The target is HicA, the toxin of a bacterial toxin–antitoxin pair. The site on it spans helices, strands and a glycine-rich loop, combining charged side chains, exposed backbone and a hydrophobic patch.

Target sequence: MTTPQKYRDVARFLRSRGWERTRQRGSHEVWSRTGGGAAFTLAQHRGEVSPGLIRQLQAAFDDTPSEWN

The binder is an antibody Fv with this starting sequence: VH: EVQLVQSGAEVKKPGASVKVSCKASGYTFTKLHIHWVRQAPGQGLEWIGGIYPGRGYTKYRQKFQGRVTMTADTSTSTVYMELSSLRSEDTAVYYCARGNPIDSDTYKHSHLAVWGQGTLVTVSS VL: DVQVTQSPSSLSASVGDRVTITCRSSQSRHRGLIKFSVSWYLHKPGKAPQLLIYEISNRASGVPDRFSGSGSGTDFTLTISSLQPEDFATYYCMQSFAESYTFGQGTKVEIK

Predicted starting complex, target first:
């Protein structure tokens, strides 16, 4: 069962995979793969990333932390 | 002018390892990903993984996780792919290829624009 | 584990024919955080693969305008409007998603 995760933990995971926040538009952030390739928008609320967004990250990355389940 | 030049053909026995090199020139080596793709005889192209030489970030196809290691030497602008515990089905031509940056801020996805010449690796008893 | 299937696996055609190759993903793009992208490659024996189309519909530098790409969702198409002698080759789509890439199995285009 997917649970909300702290934004800092999600950001740490993304940085460890070579992603960086490249743009911010209000409460939404654009994260891009360093060196080109892909980008996506991440949203947070009160320092947390919703279970819905966590499920989308799990679909996009095949090795997300097991504690996100 | 951009070139990727690979090391020569290899013949290996099952259980051994092989390390293929890919020397890049004509661009800033640390700024773009290098990917590895192979083609076994009678088969299609298969992506193995990639490396970002600037920070050493790697991503491998799950099938190869645990058997493949990609490294980069920024002093020689060279990427290496090492595949261990070789099997006969690892016989293939191995290519390195460079990703390109996307010029637009939307839908930035990698593609393989520049390719090395290929390295034949033969695994036989 | 994205599966990518090309259709047909092979075809026979004559110079001047219009050729259509499709690429289908087991995963839809319309609800994902990160959209899939599709690129197309030409591959001849003894040569390195050559990029034809990137980001679904953009021709790579030096690629003739008889090559075009289109598609959305899970279905993508490469079209060769008038096949030339140098176009007899194997064609691959590659779908990219975040950090992972998957090639289709290939479509061999042979002279009739």
């Amino acid at each position: 069962m997917t649970t909300p995760q702290k934004y800092r933990d999600v950001a740490r995971f993304l940085r460890s995979r070579g992603w960086e926040r490249t743009r911010q538009r209000g409460s939404h952030e654009v994260w891009s793969r360093t060196g080109g390739g892909a980008a996506f928008t991440l949203a947070q609320h009160r320092g947390e990333v919703s279970p819905g967004l966590i499920r989308q990250l799990q679909a996009a990355f095949d090795d997300t932390p097991s504690e996100w389940n | 002018e951009v070139q990727l030049v690979q090391s020569g053909a290899e013949v290996k026995k099952p259980g051994a390892s092989v390390k293929v090199s890919c020397k890049a020139s004509g661009y800033t080596f640390t700024k773009l990903h290098i990917h590895w793709v192979r083609q076994a005889p009678g088969q299609g192209l298969e992506w193995i993984g990639g490396i970002y030489p600037g920070r050493g970030y790697t991503k491998y196809r799950q099938k190869f996780q645990g058997r493949v290691t990609m490294t980069a030497d920024t002093s020689t602008s060279t990427v290496y792919m090492e595949l261990s515990s070789l099997r006969s089905e690892d016989t293939a031509v191995y290519y390195c290829a460079r990703g390109n940056p996307i010029d637009s801020d939307t839908y930035k996805h990698s593609h393989l624009a520049v390719w090395g010449q290929g390295t034949l690796v033969t695994v036989s008893s | 584990d994205v599966q990518v299937t090309q259709s047909p696996s092979s075809l026979s055609a004559s110079v001047g024919d219009r050729v259509t190759i499709t690429c289908r993903s087991s995963q839809s793009r319309h609800r994902g955080l990160i959209k899939f992208s599709v690129s197309w490659y030409l591959h001849k024996p003894g040569k390195a693969p050559q990029l034809l189309i990137y980001e679904i519909s953009n021709r790579a530098s030096g690629v003739p305008d008889r090559f075009s790409g289109s598609g959305s969702g899970t279905d993508f198409t490469l079209t060769i409007s008038s096949l030339q002698p140098e176009d007899f080759a194997t064609y691959y789509c590659m779908q990219s998603f975040a950090e992972s890439y998957t090639f289709g199995q290939g479509t061999k285009v042979e002279i009739k």

Numbering is sequential along each chain. All structures here are modelled, so every effect on binding is a prediction and none is a measurement. Each trial is compared with the parent, the best design up to that point.

Trial 1. What does heavy-chain Arg55Ser do in CDR-H2, where the arginine forms a salt bridge with target Glu20?

Result: Predicted affinity rises, and this variant becomes the parent. The serine rests against target Ser16 and hydrogen-bonds to its backbone. The binder shifts, bringing heavy-chain Lys31 and Leu32 onto target Thr34. A short side chain may permit a fit that outweighs the lost salt bridge.

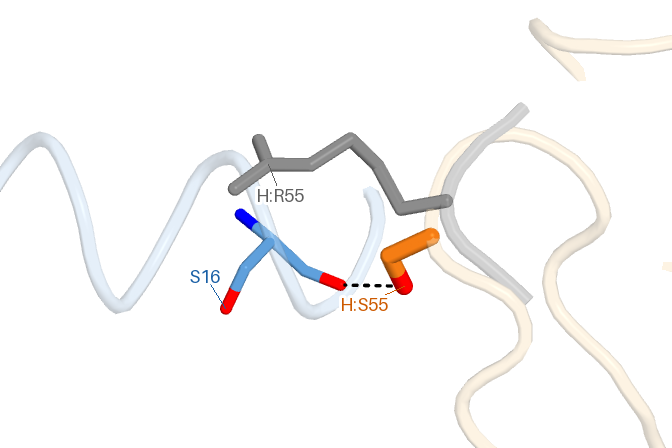
Heavy-chain Arg55Ser beside target Ser16, with the old side chain in gray overlaid on the new pose, the new one in orange and the target in blue. The close-ups each come from a single predicted structure, whose polar contacts are dashed; some don't hold up in repeat predictions, and the text doesn't count them.

Trial 2. Heavy-chain His33 in CDR-H1 hydrogen-bonds to the backbone of target Arg17 and Thr34, while heavy-chain Ile102 in CDR-H3 contacts target Thr22 and Ser32 through Thr34. How do His33Glu and Ile102Pro fare together?

Result: The pair underperforms in silico and is dropped. The glutamate forms a salt bridge with target Arg33, but the proline makes no lasting contact and the binder moves. The lost packing and hydrogen bonds probably outweigh the new bridge, though neither substitution can be blamed alone.

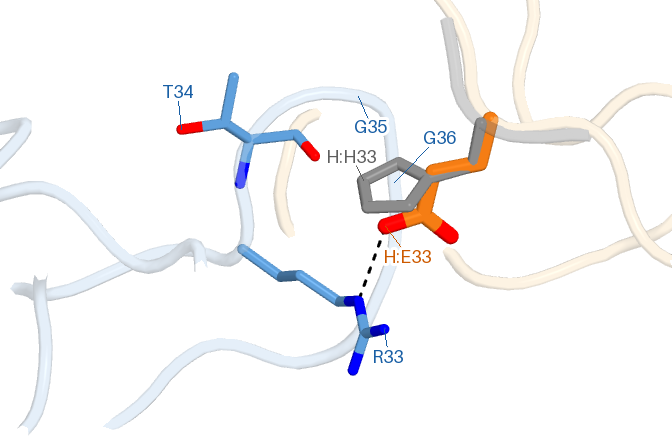
Heavy-chain His33Glu with target Arg33 through Gly36, the parent overlaid on the new pose.

Trial 3. Heavy-chain Tyr52 in CDR-H2 lies against target Ser16, Arg17 and Gly18. What follows from Tyr52Arg?

Result: The variant is predicted to bind far more weakly, so the parent stays. No reliable bound arrangement emerges. Plausibly, a flexible cation cannot replace the ring's flat surface and is repelled by target Arg17.

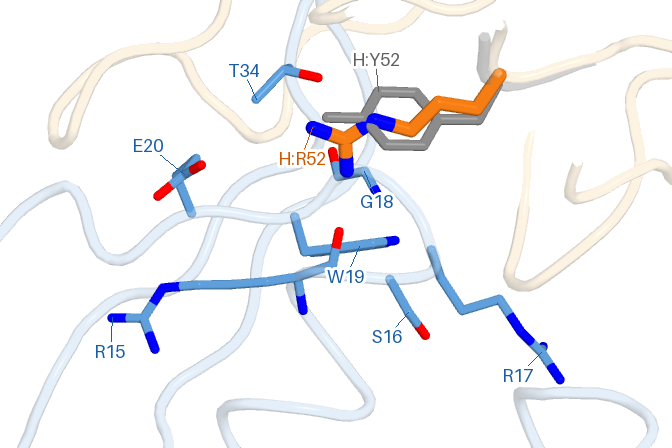
Heavy-chain Tyr52Arg overlaid on the parent's pose, with target Arg15 through Glu20 and Thr34.

Trial 4. What happens with heavy-chain Tyr57Asn, at a CDR-H2 tyrosine that both leans on target Arg17 and hydrogen-bonds to it?

Result: Predicted affinity falls sharply, and the tyrosine is kept. The asparagine only grazes target Gly18, and the binder shifts, separating heavy-chain Lys31 and Leu32 from target Thr34. Asparagine can form hydrogen bonds but probably lacks the reach and surface to hold the arginine.

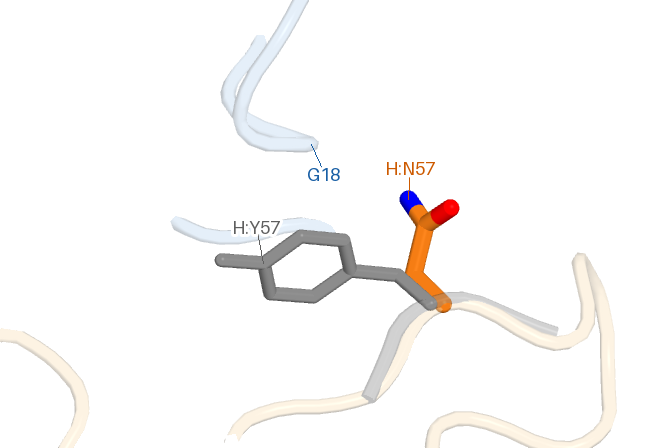
Heavy-chain Tyr57Asn near target Gly18, the parent overlaid on the new pose.

Trial 5. Light-chain Glu99 in CDR-L3 forms a salt bridge with target Arg17, touches target Phe61 and hydrogen-bonds to the backbone of target Asp62, close to that residue's negative charge. What does Glu99Lys do?

Result: It underperforms by a wide margin in silico and is discarded. Its placement on the target is uncertain. Lysine might suit the aspartate, but replacing attraction to target Arg17 with repulsion likely matters more.

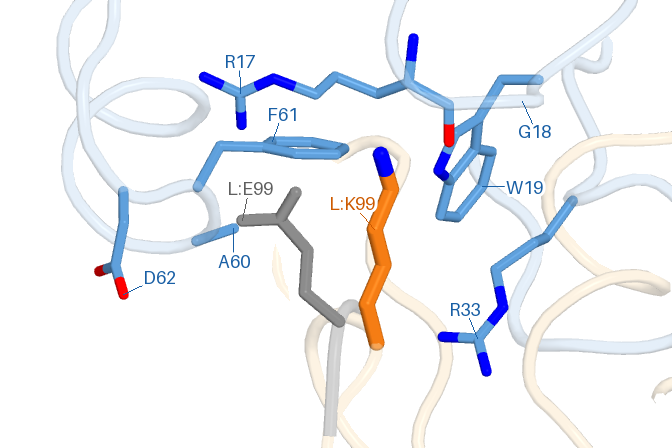
Light-chain Glu99Lys overlaid on the parent's pose, with target residues including Arg17, Phe61 and Asp62.

Trial 6. Heavy-chain Lys59 in CDR-H2 makes a salt bridge with target Asp62. How does Lys59Ile compare?

Result: This variant is predicted to bind more weakly, so the lysine remains. Isoleucine scarcely reaches target Asp62, and light-chain Glu99 loses its hydrogen bond to that residue's backbone. The missing charge pair is the likely cost.

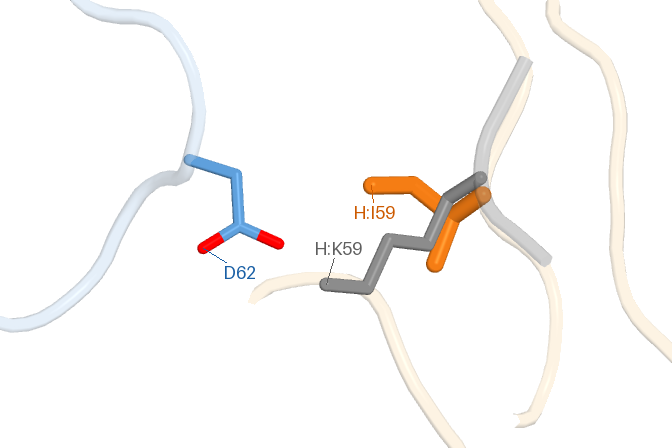
Heavy-chain Lys59Ile beside target Asp62.

Trial 7. Light-chain Leu33 in CDR-L1 sits against target Phe40, Leu53, Gln56 and Leu57. What is the effect of Leu33His?

Result: Predicted affinity rises greatly, making this the new parent. The histidine still contacts target Phe40 and Leu53, while its backbone hydrogen-bonds to target Gln56 and the backbone of target Thr41. Nearby, light-chain Ser37 gains a backbone bond with target Gly37. The flat, polar ring may preserve packing while letting the loop align with the target's strand.

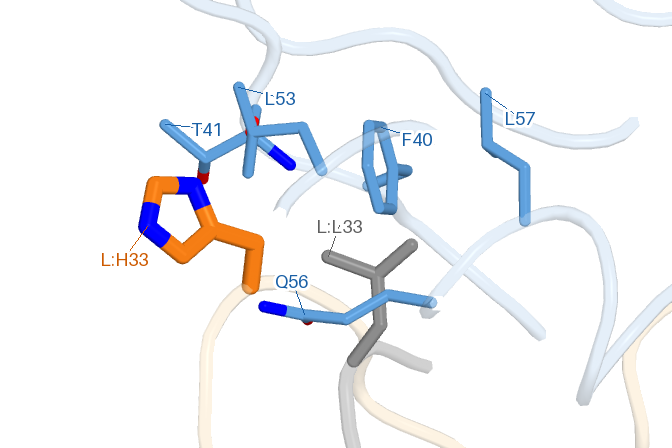
Light-chain Leu33His among target Phe40, Thr41, Leu53, Gln56 and Leu57.

Trial 8. Next door, light-chain Ile34 also rests on target Phe40. What comes of Ile34Asp?

Result: The substitution is predicted to bind much more weakly and is not kept. The aspartate just brushes target Ala39, and light-chain His33 loses its backbone bond to target Thr41. A charge is probably costly beside the phenyl ring, and the lost packing seems to unsettle the loop.

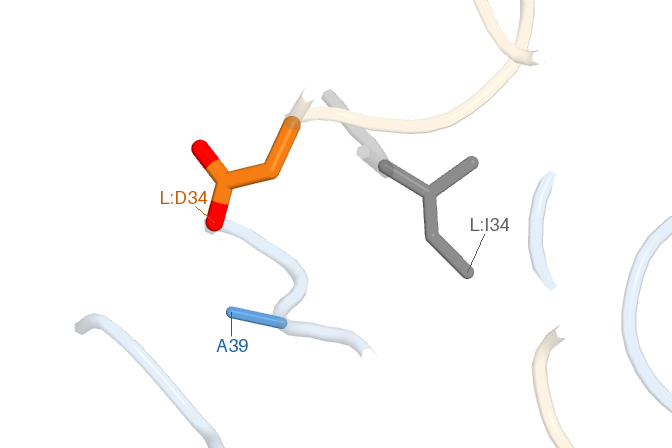
Light-chain Ile34Asp near target Ala39, the parent overlaid on the new pose.

Trial 9. In the current parent, light-chain Glu99 retains its contacts with target Arg17, Phe61 and Asp62, and its backbone hydrogen-bonds to target Arg33. How does Glu99Lys fare in this setting?

Result: Predicted affinity again falls steeply, with no dependable pose, and the glutamate stays. The altered CDR-L1 apparently cannot offset a positive charge facing target Arg17.

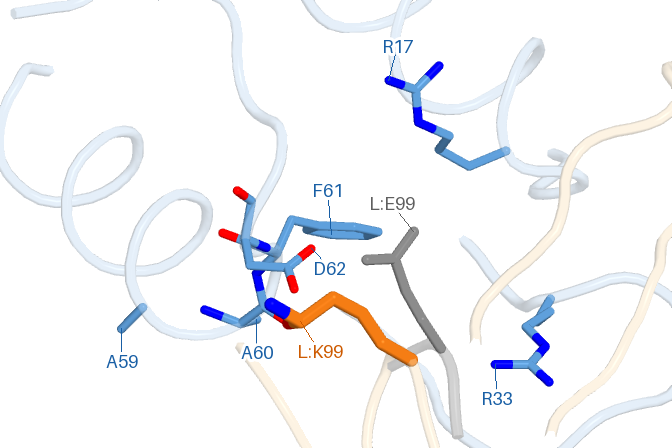
Light-chain Glu99Lys with target Arg17, Arg33 and Ala59 through Asp62.

Trial 10. Heavy-chain His109 in CDR-H3 touches target Ser32 and Thr34 through Gly36, while light-chain His33 pairs with the backbone of target Thr41. What if heavy-chain His109Asn is combined with light-chain His33Leu?

Result: The combination underperforms in silico, leaving the parent in place. The asparagine hydrogen-bonds to the backbone of target Arg33, Gly36 and Gly37. The leucine regains target Leu57 but loses Thr41. Trial 7 suggests that restoring leucine is costly, while the asparagine's own effect remains unclear.

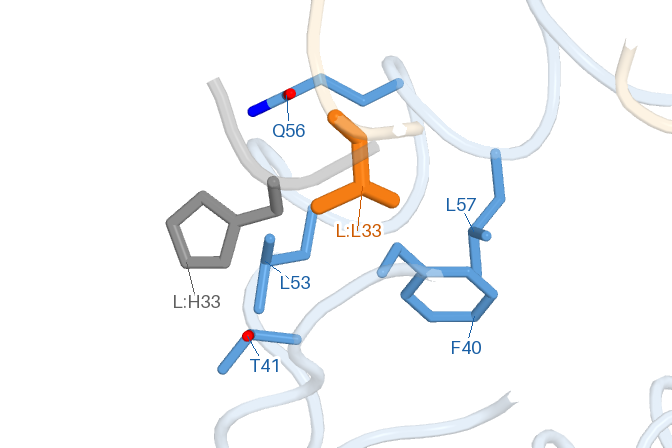
Light-chain His33Leu among target Phe40, Thr41, Leu53, Gln56 and Leu57.

Trial 11. Heavy-chain Lys31 in CDR-H1 hydrogen-bonds through its backbone to target Thr34. What does Lys31Leu do?

Result: Predicted affinity is essentially unchanged, and the parent is retained. Leucine makes the same backbone bond, which probably explains why the exchange matters little.

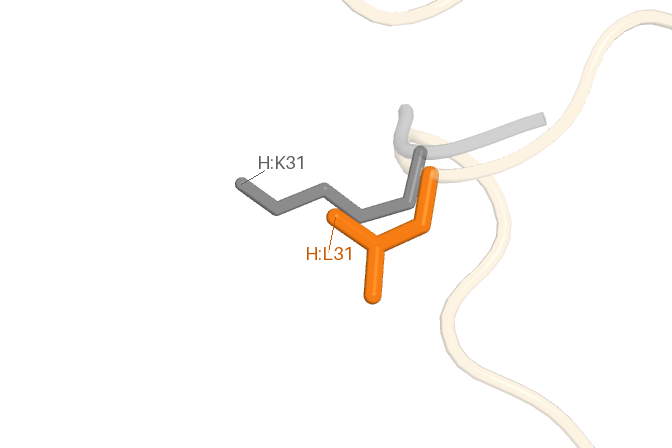
Heavy-chain Lys31Leu, with no target residue near enough to be drawn.

Trial 12. With heavy-chain Lys31 bonded to target Thr34 and heavy-chain Tyr57 holding target Arg17, how do Lys31His and Tyr57Ile perform together?

Result: They underperform severely in silico and are set aside. No trustworthy pose is available to explain why. Trials 4 and 11 make the loss of tyrosine the likelier cause, but these two substitutions are not tested separately.

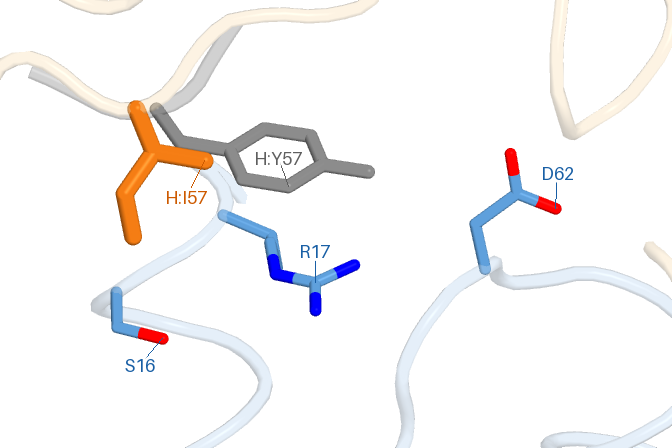
Heavy-chain Tyr57Ile overlaid on the parent's pose, with target Ser16, Arg17 and Asp62.

Trial 13. Heavy-chain Ser110 in CDR-H3 skims target Gly35 and Gly36. Light-chain Tyr101 in CDR-L3 lies against target Arg33 and hydrogen-bonds to the backbone of target Gly36. What follows from heavy-chain Ser110Thr with light-chain Tyr101Glu?

Result: The variant outperforms the parent in silico and replaces it. The glutamate forms a salt bridge with target Arg33, the threonine makes only marginal contact, and heavy-chain His111 gains a hydrogen bond to the backbone of target Gly35. Charge pairing is a plausible contributor, although the gain belongs to both substitutions together.

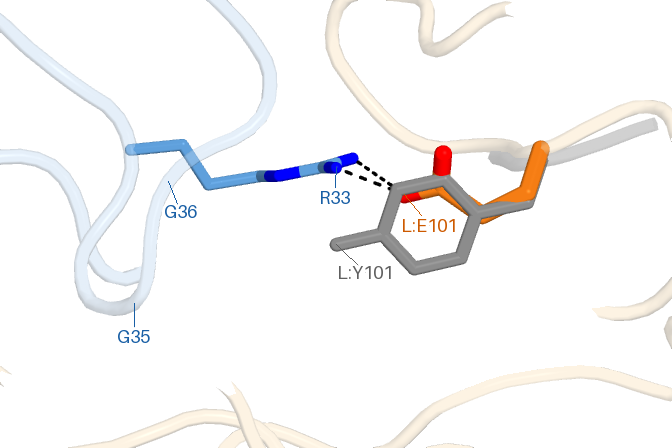
Light-chain Tyr101Glu with target Arg33, Gly35 and Gly36.

Trial 14. Heavy-chain His33 now hydrogen-bonds to the backbone of target Arg17 and Gly18, and light-chain His33 bonds with target Thr41 and Gln56. What happens with heavy-chain His33Leu plus light-chain His33Phe?

Result: Predicted affinity falls, so both histidines stay. The leucine contacts target Arg33 and Thr34, and the phenylalanine covers the patch around target Phe40, but neither retains the hydrogen bonds. Packing alone seems a poor exchange, though the cost cannot be divided between the two positions.

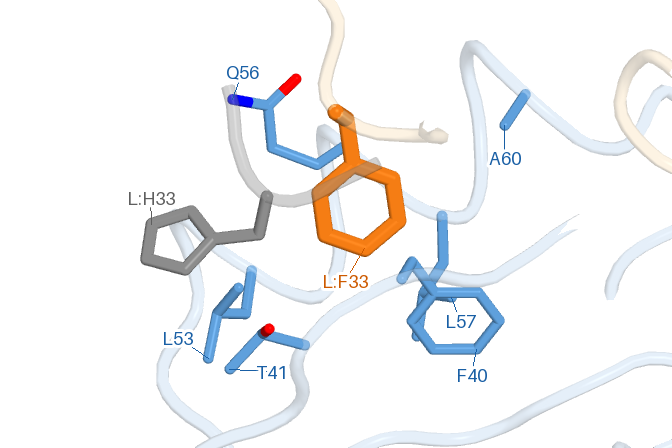
Light-chain His33Phe among target Phe40, Thr41, Leu53, Gln56, Leu57 and Ala60.

Trial 15. Heavy-chain His111 in CDR-H3 hydrogen-bonds to target Arg33 and the backbone of target Gly35, while light-chain Ser96 in CDR-L3 touches target Gly37. How does heavy-chain His111Ile fare alongside light-chain Ser96Phe?

Result: This variant is predicted to bind far more weakly and is not carried forward. The isoleucine hardly meets the target, the phenylalanine still touches target Gly37, and light-chain Phe97 loses its backbone bond to target Arg33. Lost hydrogen bonds, crowding by the new ring, or both could be responsible.

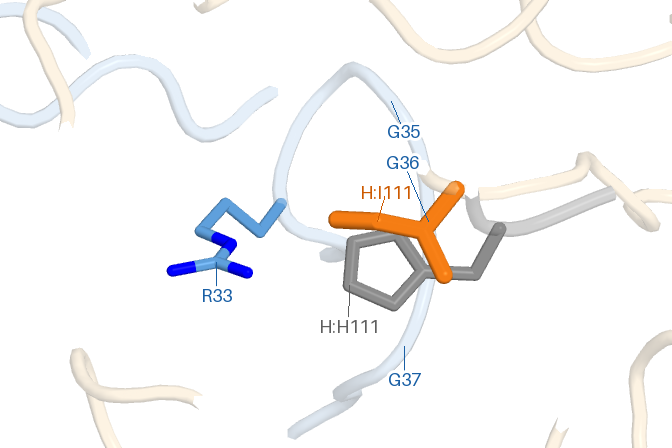
Heavy-chain His111Ile with target Arg33, Gly35, Gly36 and Gly37.

The best design in the series is that of trial 13, which is predicted to bind far more tightly than the start. It carries heavy-chain Arg55Ser and Ser110Thr with light-chain Leu33His and Tyr101Glu, and its interface is modelled with confidence.

Final sequence: VH: EVQLVQSGAEVKKPGASVKVSCKASGYTFTKLHIHWVRQAPGQGLEWIGGIYPGSGYTKYRQKFQGRVTMTADTSTSTVYMELSSLRSEDTAVYYCARGNPIDSDTYKHTHLAVWGQGTLVTVSS VL: DVQVTQSPSSLSASVGDRVTITCRSSQSRHRGHIKFSVSWYLHKPGKAPQLLIYEISNRASGVPDRFSGSGSGTDFTLTISSLQPEDFATYYCMQSFAESETFGQGTKVEIK

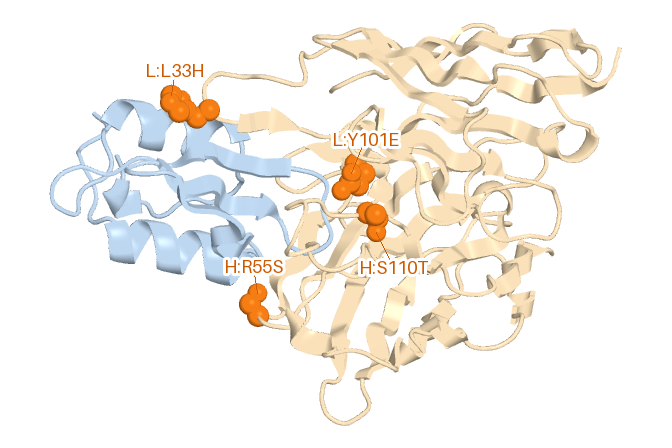
The whole final complex, with the target in pale blue, the binder in pale orange and the side chains that differ from the start as orange spheres.

Against this target, the predictions favor complementary charges: light-chain Glu99 facing target Arg17, heavy-chain Lys59 facing target Asp62 and, tested only alongside heavy-chain Thr110, light-chain Glu101 facing target Arg33. Around target Ser16 through Gly18, they favor tyrosines at heavy-chain positions 52 and 57 and a small serine at 55, even at the price of a salt bridge.

At target Phe40, the preferred pairing is hydrophobic light-chain Ile34 beside light-chain His33, which both packs and hydrogen-bonds. Heavy-chain His33 and His111 appear to suit the target's exposed backbone, though that evidence comes from paired substitutions. Heavy-chain position 31, which binds through its backbone, tolerates leucine. The predictions argue against positive charge at heavy-chain 52 or light-chain 99, an acid beside target Phe40, and nonpolar replacements for side chains that supply the central salt bridges and hydrogen bonds.